# Side-Chain Recognition Between a Nanobody and a YbjN Domain-Containing Protein

The target was a YbjN domain-containing protein from *Dialister*, possibly a single domain of it, and the binder was a nanobody (VHH).

Target sequence: MAKTEAKAVEMESVAQKKDKAFQEYLDTNKISGFGKQYAGEKGEVVIYRSNLQIKDATIPFMILLDNSVYTLLQFQVAAGAVKPEKKEKLAAYFNDLNNQYRMLKFTADAAGNVLLSVSIPAGAPHFEPALVIAILNEVEKLLNGEYDKLMEEIGK

Starting nanobody: QVQLQESGGGLVQAGGSLRLSCTTSGFTLSSYTLSWFRQAPGEEREFVGAILASPGITDYADSVKGRFTISRDNAKNTFYLQMNSLKTEDTAVYYCAARHGLFGNYRKPEELDYWGQGTQVTVSS

The site lay mostly on the target's β-strands, where nonpolar residues (Ala39, Val45, Ile47, Pro60, Phe61, Met62, Leu64, Phe75, Leu115) mingled with polar ones (Gln37, Arg49, Gln74, Gln76, Asp109, Asn113). Neighboring loops added residues such as Gly40, Glu44 and Ala111. The starting nanobody met this surface chiefly through CDR3, with further contacts from Tyr32 in CDR1 and Ile57 in CDR2.

Every structure and binding effect described here was predicted by computation, not measured. Each round compared one variant with the parent, meaning the best design up to that point. All edits were made in the nanobody, and numbering runs sequentially along each chain, without an antibody scheme.

## 1. Phe27→Ile

Phe27, in CDR1, only grazed the target's Ala111. Replacing it with isoleucine was predicted to boost binding, and the variant became the parent. Ile27 made no lasting contact with the target, so the contacts did not explain the gain.

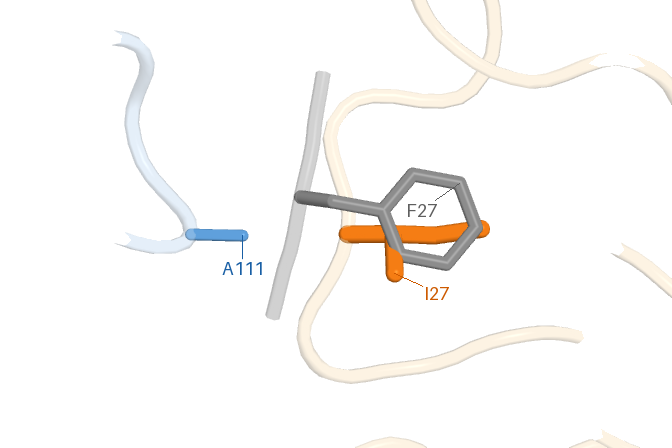
Phe27→Ile beside target Ala111, with the old side chain in gray, the new one in orange and the target residue in blue. Here and below, any dashes link polar atoms that lie close in one sampled model; some don't hold up in repeat predictions, and the text doesn't count them.

## 2. Ile57→Thr

In CDR2, Ile57 rested against the target's Val45. The change to threonine was computed to be favorable and was carried forward. Thr57 kept that contact and also reached target Ala39. Threonine retains the β-branch but is smaller and more polar, which may have suited a position close to the target's charged Glu44.

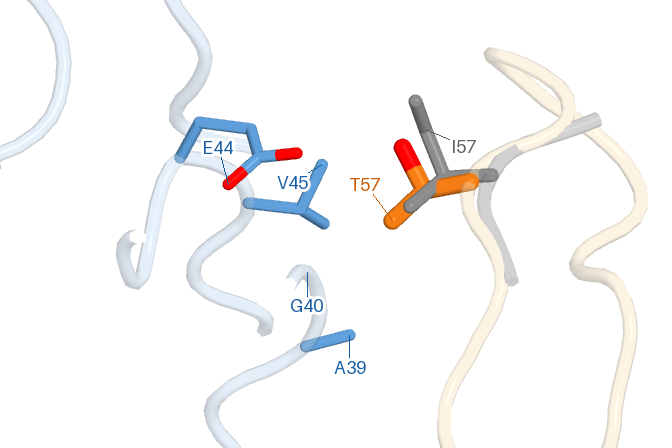
Ile57→Thr with target Ala39, Gly40, Glu44 and Val45.

## 3. Tyr32→Thr

Tyr32 of CDR1 formed hydrogen bonds with the target's Asp109 and Asn113. Threonine here was predicted to diminish binding sharply, and the parent was kept. The variant could not be placed reliably on the target. Although threonine also carries a hydroxyl, it was probably too short to reach the partners that tyrosine had engaged.

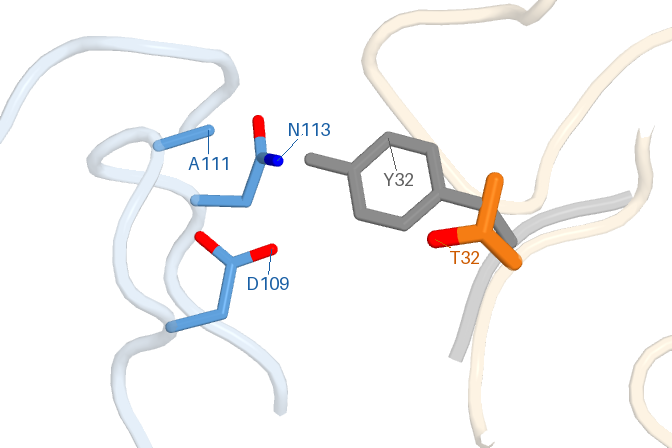
Tyr32→Thr laid onto the parent's pose, with target Asp109, Ala111 and Asn113.

## 4. Ser54→Ile

Ser54, in CDR2, lay just within reach of the target's Leu64. Isoleucine left predicted binding about the same and was not adopted. It packed against target Val45 and Leu64, but other packing disappeared: nanobody Pro55 with target Val45, Thr57 with target Ala39, and His100 with target Asp109. The local gain may have been offset by these losses.

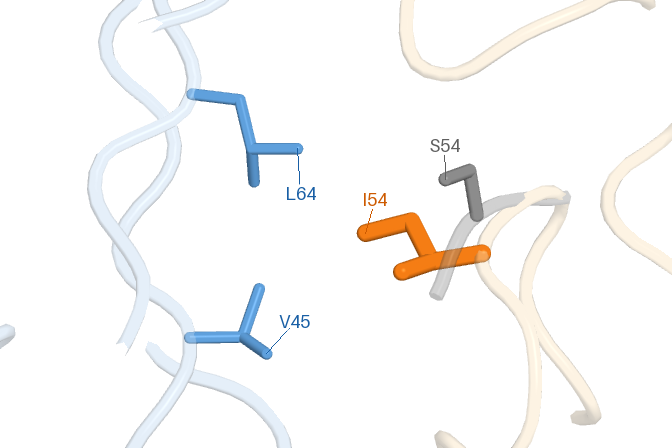
Ser54→Ile with target Val45 and Leu64.

## 5. Phe103→Trp

The ring of Phe103, in CDR3, nestled among the target's Pro60, Phe61, Met62, Gln74, Phe75, Gln76 and Leu115, while its backbone hydrogen-bonded to target Arg49. Enlarging it to tryptophan was computed to be strongly unfavorable, so phenylalanine stayed.

Trp103 packed against the same residues but lost the backbone bond. Nanobody His100 also lost its hydrogen bond to target Asp109 and its packing with target Asn113 and Leu115, although Thr57 gained a contact with target Glu44. The larger ring probably fitted only by shifting the loop away from its other partners.

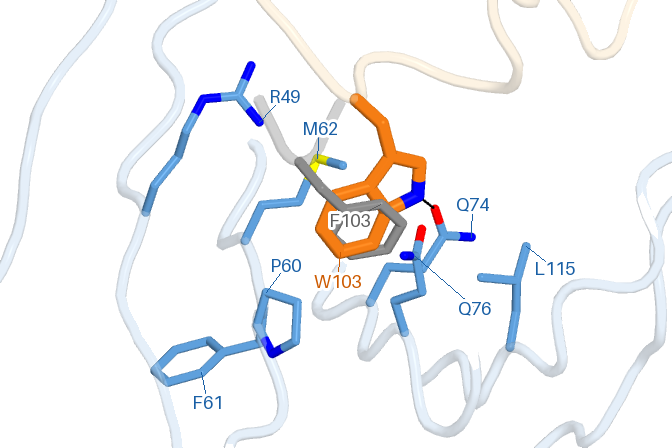
Phe103→Trp among target Arg49, Pro60, Phe61, Met62, Gln74, Gln76 and Leu115.

## 6. Arg99→Ser

Arg99 of CDR3 brushed the target's Gln76. Shortening it to serine was computed to be roughly neutral, and the parent stood. Ser99 had no persistent target contact, and nanobody Thr57, His100 and Leu102 lost packing with target Ala39, Asp109 and Leu64, respectively. Neither the positive charge nor those contacts appeared to be decisive.

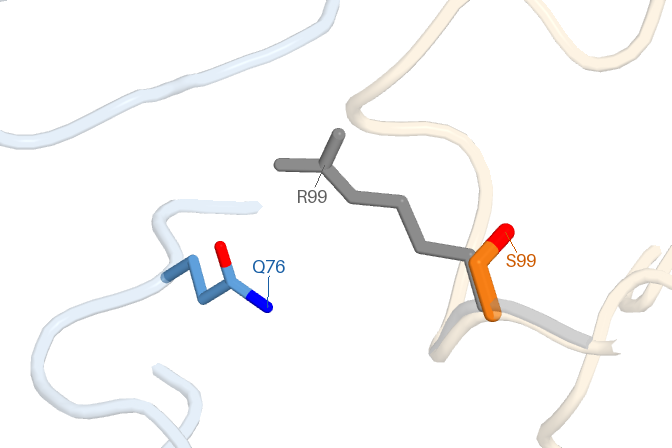
Arg99→Ser near target Gln76.

## 7. Asn105→Leu

Asn105, in CDR3, was hydrogen-bonded to the target's Gln37. Leucine was predicted to diminish binding greatly and was discarded. No dependable model of the complex emerged. Leucine is close to asparagine in size, but its side chain cannot form hydrogen bonds, so the loss of the amide was a likely cause.

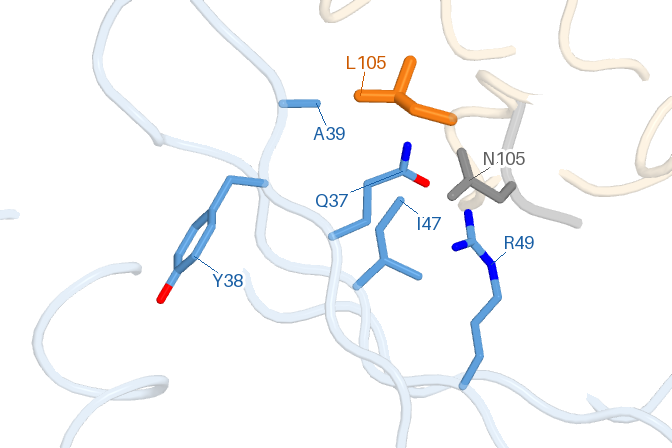
Nanobody Asn105→Leu superimposed on the parent's pose, with target Gln37, Tyr38, Ala39, Ile47 and Arg49.

## 8. Ser54→Asn

Ser54, with its glancing approach to the target's Leu64, was next changed to asparagine. Predicted binding hardly moved, and serine was retained. Asn54 touched the same target residue just as lightly. With serine, isoleucine and asparagine faring alike, this CDR2 position seemed tolerant of both polar and nonpolar side chains.

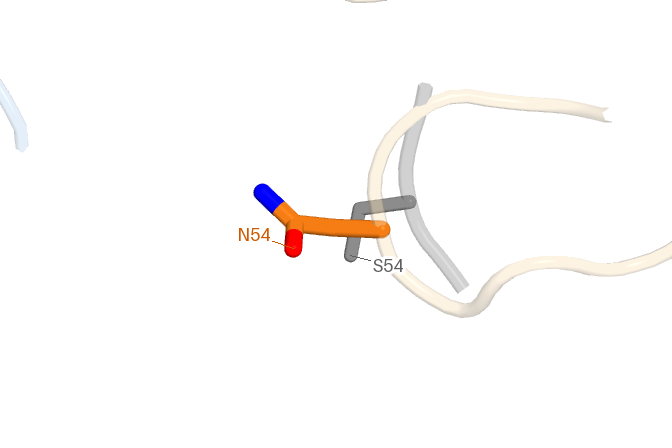
Ser54→Asn, with no target residue close enough to be drawn.

## 9. Tyr106→Ser

Tyr106 of CDR3 lay against the target's Gln37. The edit to serine was computed to be unfavorable and was dropped. Ser106 hydrogen-bonded to that glutamine and nanobody Asn105 gained packing against it, but Phe103 lost its backbone bond to target Arg49. The new contacts apparently could not replace a broad ring, which may also have steadied the loop.

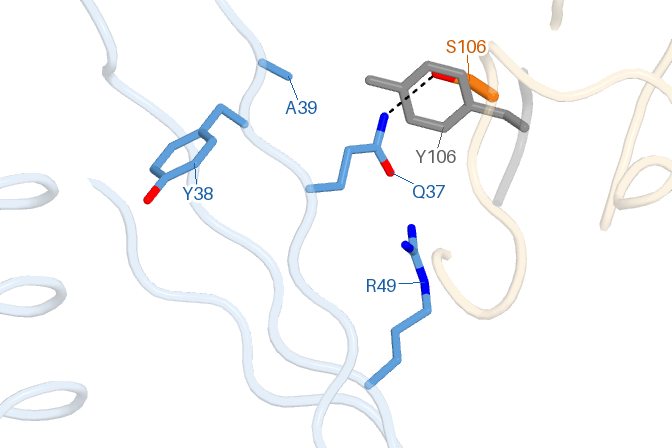
Tyr106→Ser with target Gln37, Tyr38, Ala39 and Arg49.

## 10. Asp59→Phe

Asp59, in CDR2, made only marginal contact with the target's Tyr38 and Ala39. With phenylalanine in its place, binding was predicted to diminish severely, and the parent remained. The variant's position on the target was uncertain. A bulky nonpolar ring may have found no room beside the target's backbone, since light contact need not mean free space.

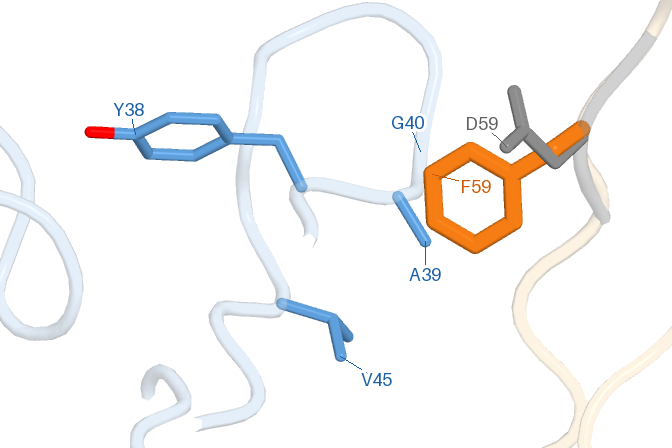
Asp59→Phe laid onto the parent's pose, with target Tyr38, Ala39, Gly40 and Val45.

## 11. Arg107→Gln

Arg107 of CDR3 skimmed the target's Gln37. Glutamine made no appreciable difference to computed binding and was not carried forward. The new side chain kept the same faint contact, while nanobody His100 lost its packing with target Asp109. The charge at this peripheral position probably contributed little.

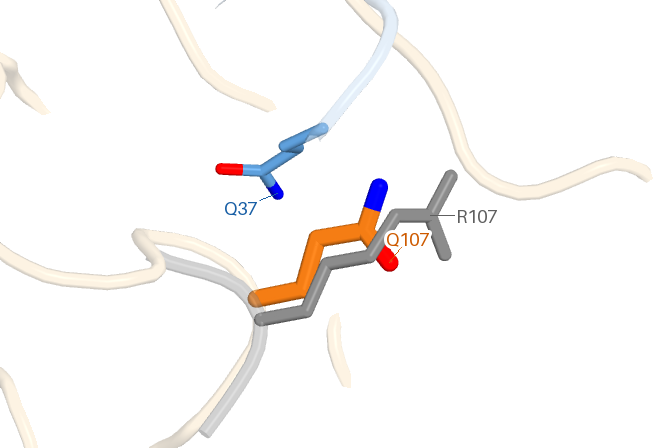
Arg107→Gln near target Gln37.

## 12. Leu52→Gln

Leu52, in CDR2, was seated against the target's Ala39. The substitution of glutamine was computed to be highly unfavorable, leaving the parent in place. No bound arrangement could be assigned with confidence. One plausible reason was the cost of burying an amide against a nonpolar surface that offered little to replace its hydrogen bonds with water.

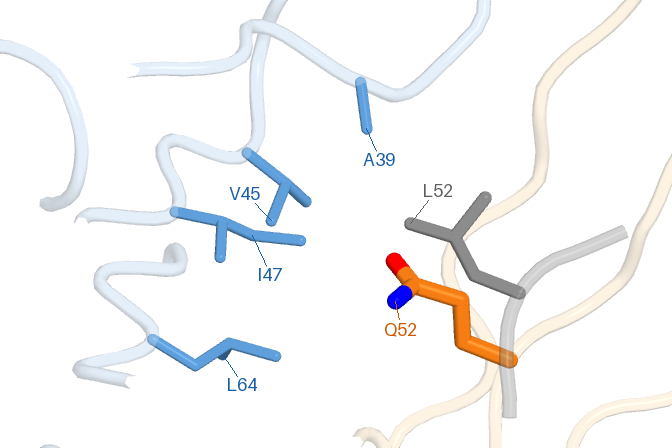
Leu52→Gln superimposed on the parent's pose, with target Ala39, Val45, Ile47 and Leu64.

## 13. Tyr106→Phe

This edit removed only the hydroxyl from Tyr106, the CDR3 residue lying against the target's Gln37. It was predicted to boost binding, and the variant became the new parent.

Phe106 packed against both Gln37 and Ala39 of the target. Elsewhere in the nanobody, Asp59 gained a hydrogen bond to the backbone of target Gly40, and Asn105 gained packing with target Gln37. Thr57 exchanged target Ala39 for Glu44, and His100 lost packing with target Asp109. Taken with the serine variant, this suggested that the ring was the useful part of tyrosine, and that shedding the hydroxyl let it and its neighbors settle more closely.

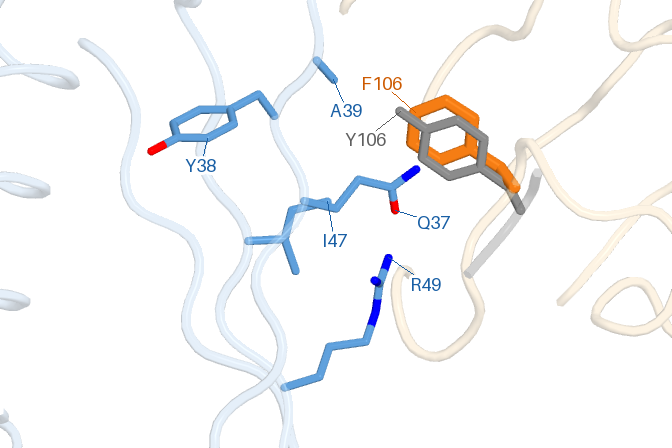
Tyr106→Phe with target Gln37, Tyr38, Ala39, Ile47 and Arg49.

## 14. Ile27→Phe

Ile27, which had no stable contact with the target, was returned to phenylalanine. The reversal was computed to be about neutral, so isoleucine stayed. Phe27 lightly touched the target's Ala110 and Ala111. The advantage of isoleucine in round 1 did not reappear, for reasons the contacts left unclear. It may have depended on the rest of the sequence.

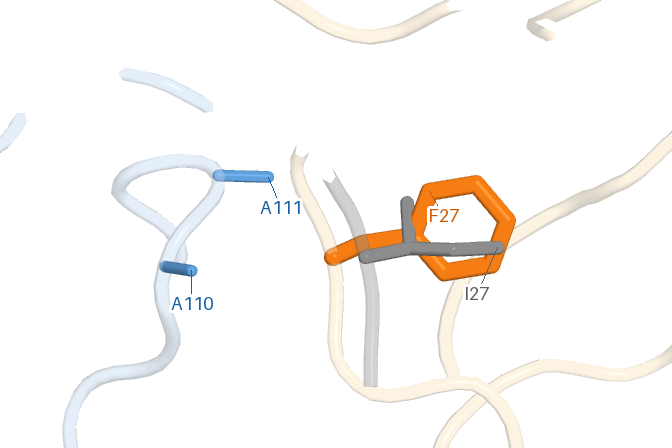
Ile27→Phe beside target Ala110 and Ala111.

## 15. Gly104→Trp

Gly104, in CDR3, used its backbone to hydrogen-bond with the target's Arg49. Introducing tryptophan was predicted to diminish binding drastically, and glycine was kept. The modelled complex was too uncertain to interpret. The large indole may have collided with the target, or the loop may have needed a backbone conformation that glycine adopts more readily.

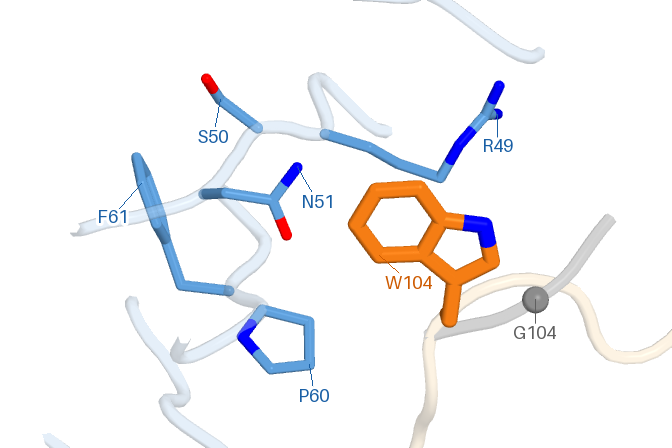
Gly104→Trp laid onto the parent's pose, with target Arg49, Ser50, Asn51, Pro60 and Phe61.

## The resulting design

The best design of the series came from round 13 and carried Phe27→Ile + Ile57→Thr + Tyr106→Phe. Together these edits were predicted to boost binding greatly over the start, and the interface was modelled with confidence.

Final nanobody: QVQLQESGGGLVQAGGSLRLSCTTSGITLSSYTLSWFRQAPGEEREFVGAILASPGTTDYADSVKGRFTISRDNAKNTFYLQMNSLKTEDTAVYYCAARHGLFGNFRKPEELDYWGQGTQVTVSS

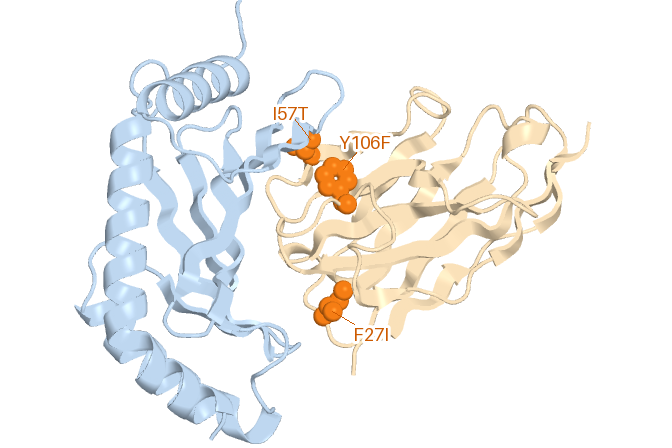
The whole final complex, with the target in pale blue, the nanobody in pale orange and the side chains that differ from the start as orange spheres.

## What this target asks of a binder

The predictions favored a closely fitted CDR3. Phe103 occupied the patch around target Met62 and Leu115, Leu102 covered target Ile47, Met62 and Leu64, and the backbone of nanobody residues 102 to 104 hydrogen-bonded to target Arg49. Polar side chains flanked this core, pairing Tyr32 with target Asn113, His100 with target Asp109, and Asn105 with target Gln37. His100 and Leu102 were never edited, so their roles rested on modelled contacts alone.

Near target Ala39 and Val45, the preferred nanobody residues were phenylalanine at 106, nonpolar leucine at 52, compact threonine at 57, and aspartate at 59, which reached the target's backbone. Positions 54, 99 and 107 tolerated the edits tried, and the preference for isoleucine at 27 was inconsistent.

The predictions disfavored extra bulk at nanobody positions 59, 103 and 104, short side chains in place of the rings at 32 and 106, and reversed polarity at 52 or 105. The edits they rewarded trimmed a side chain modestly and left the central packing and its surrounding hydrogen bonds largely intact.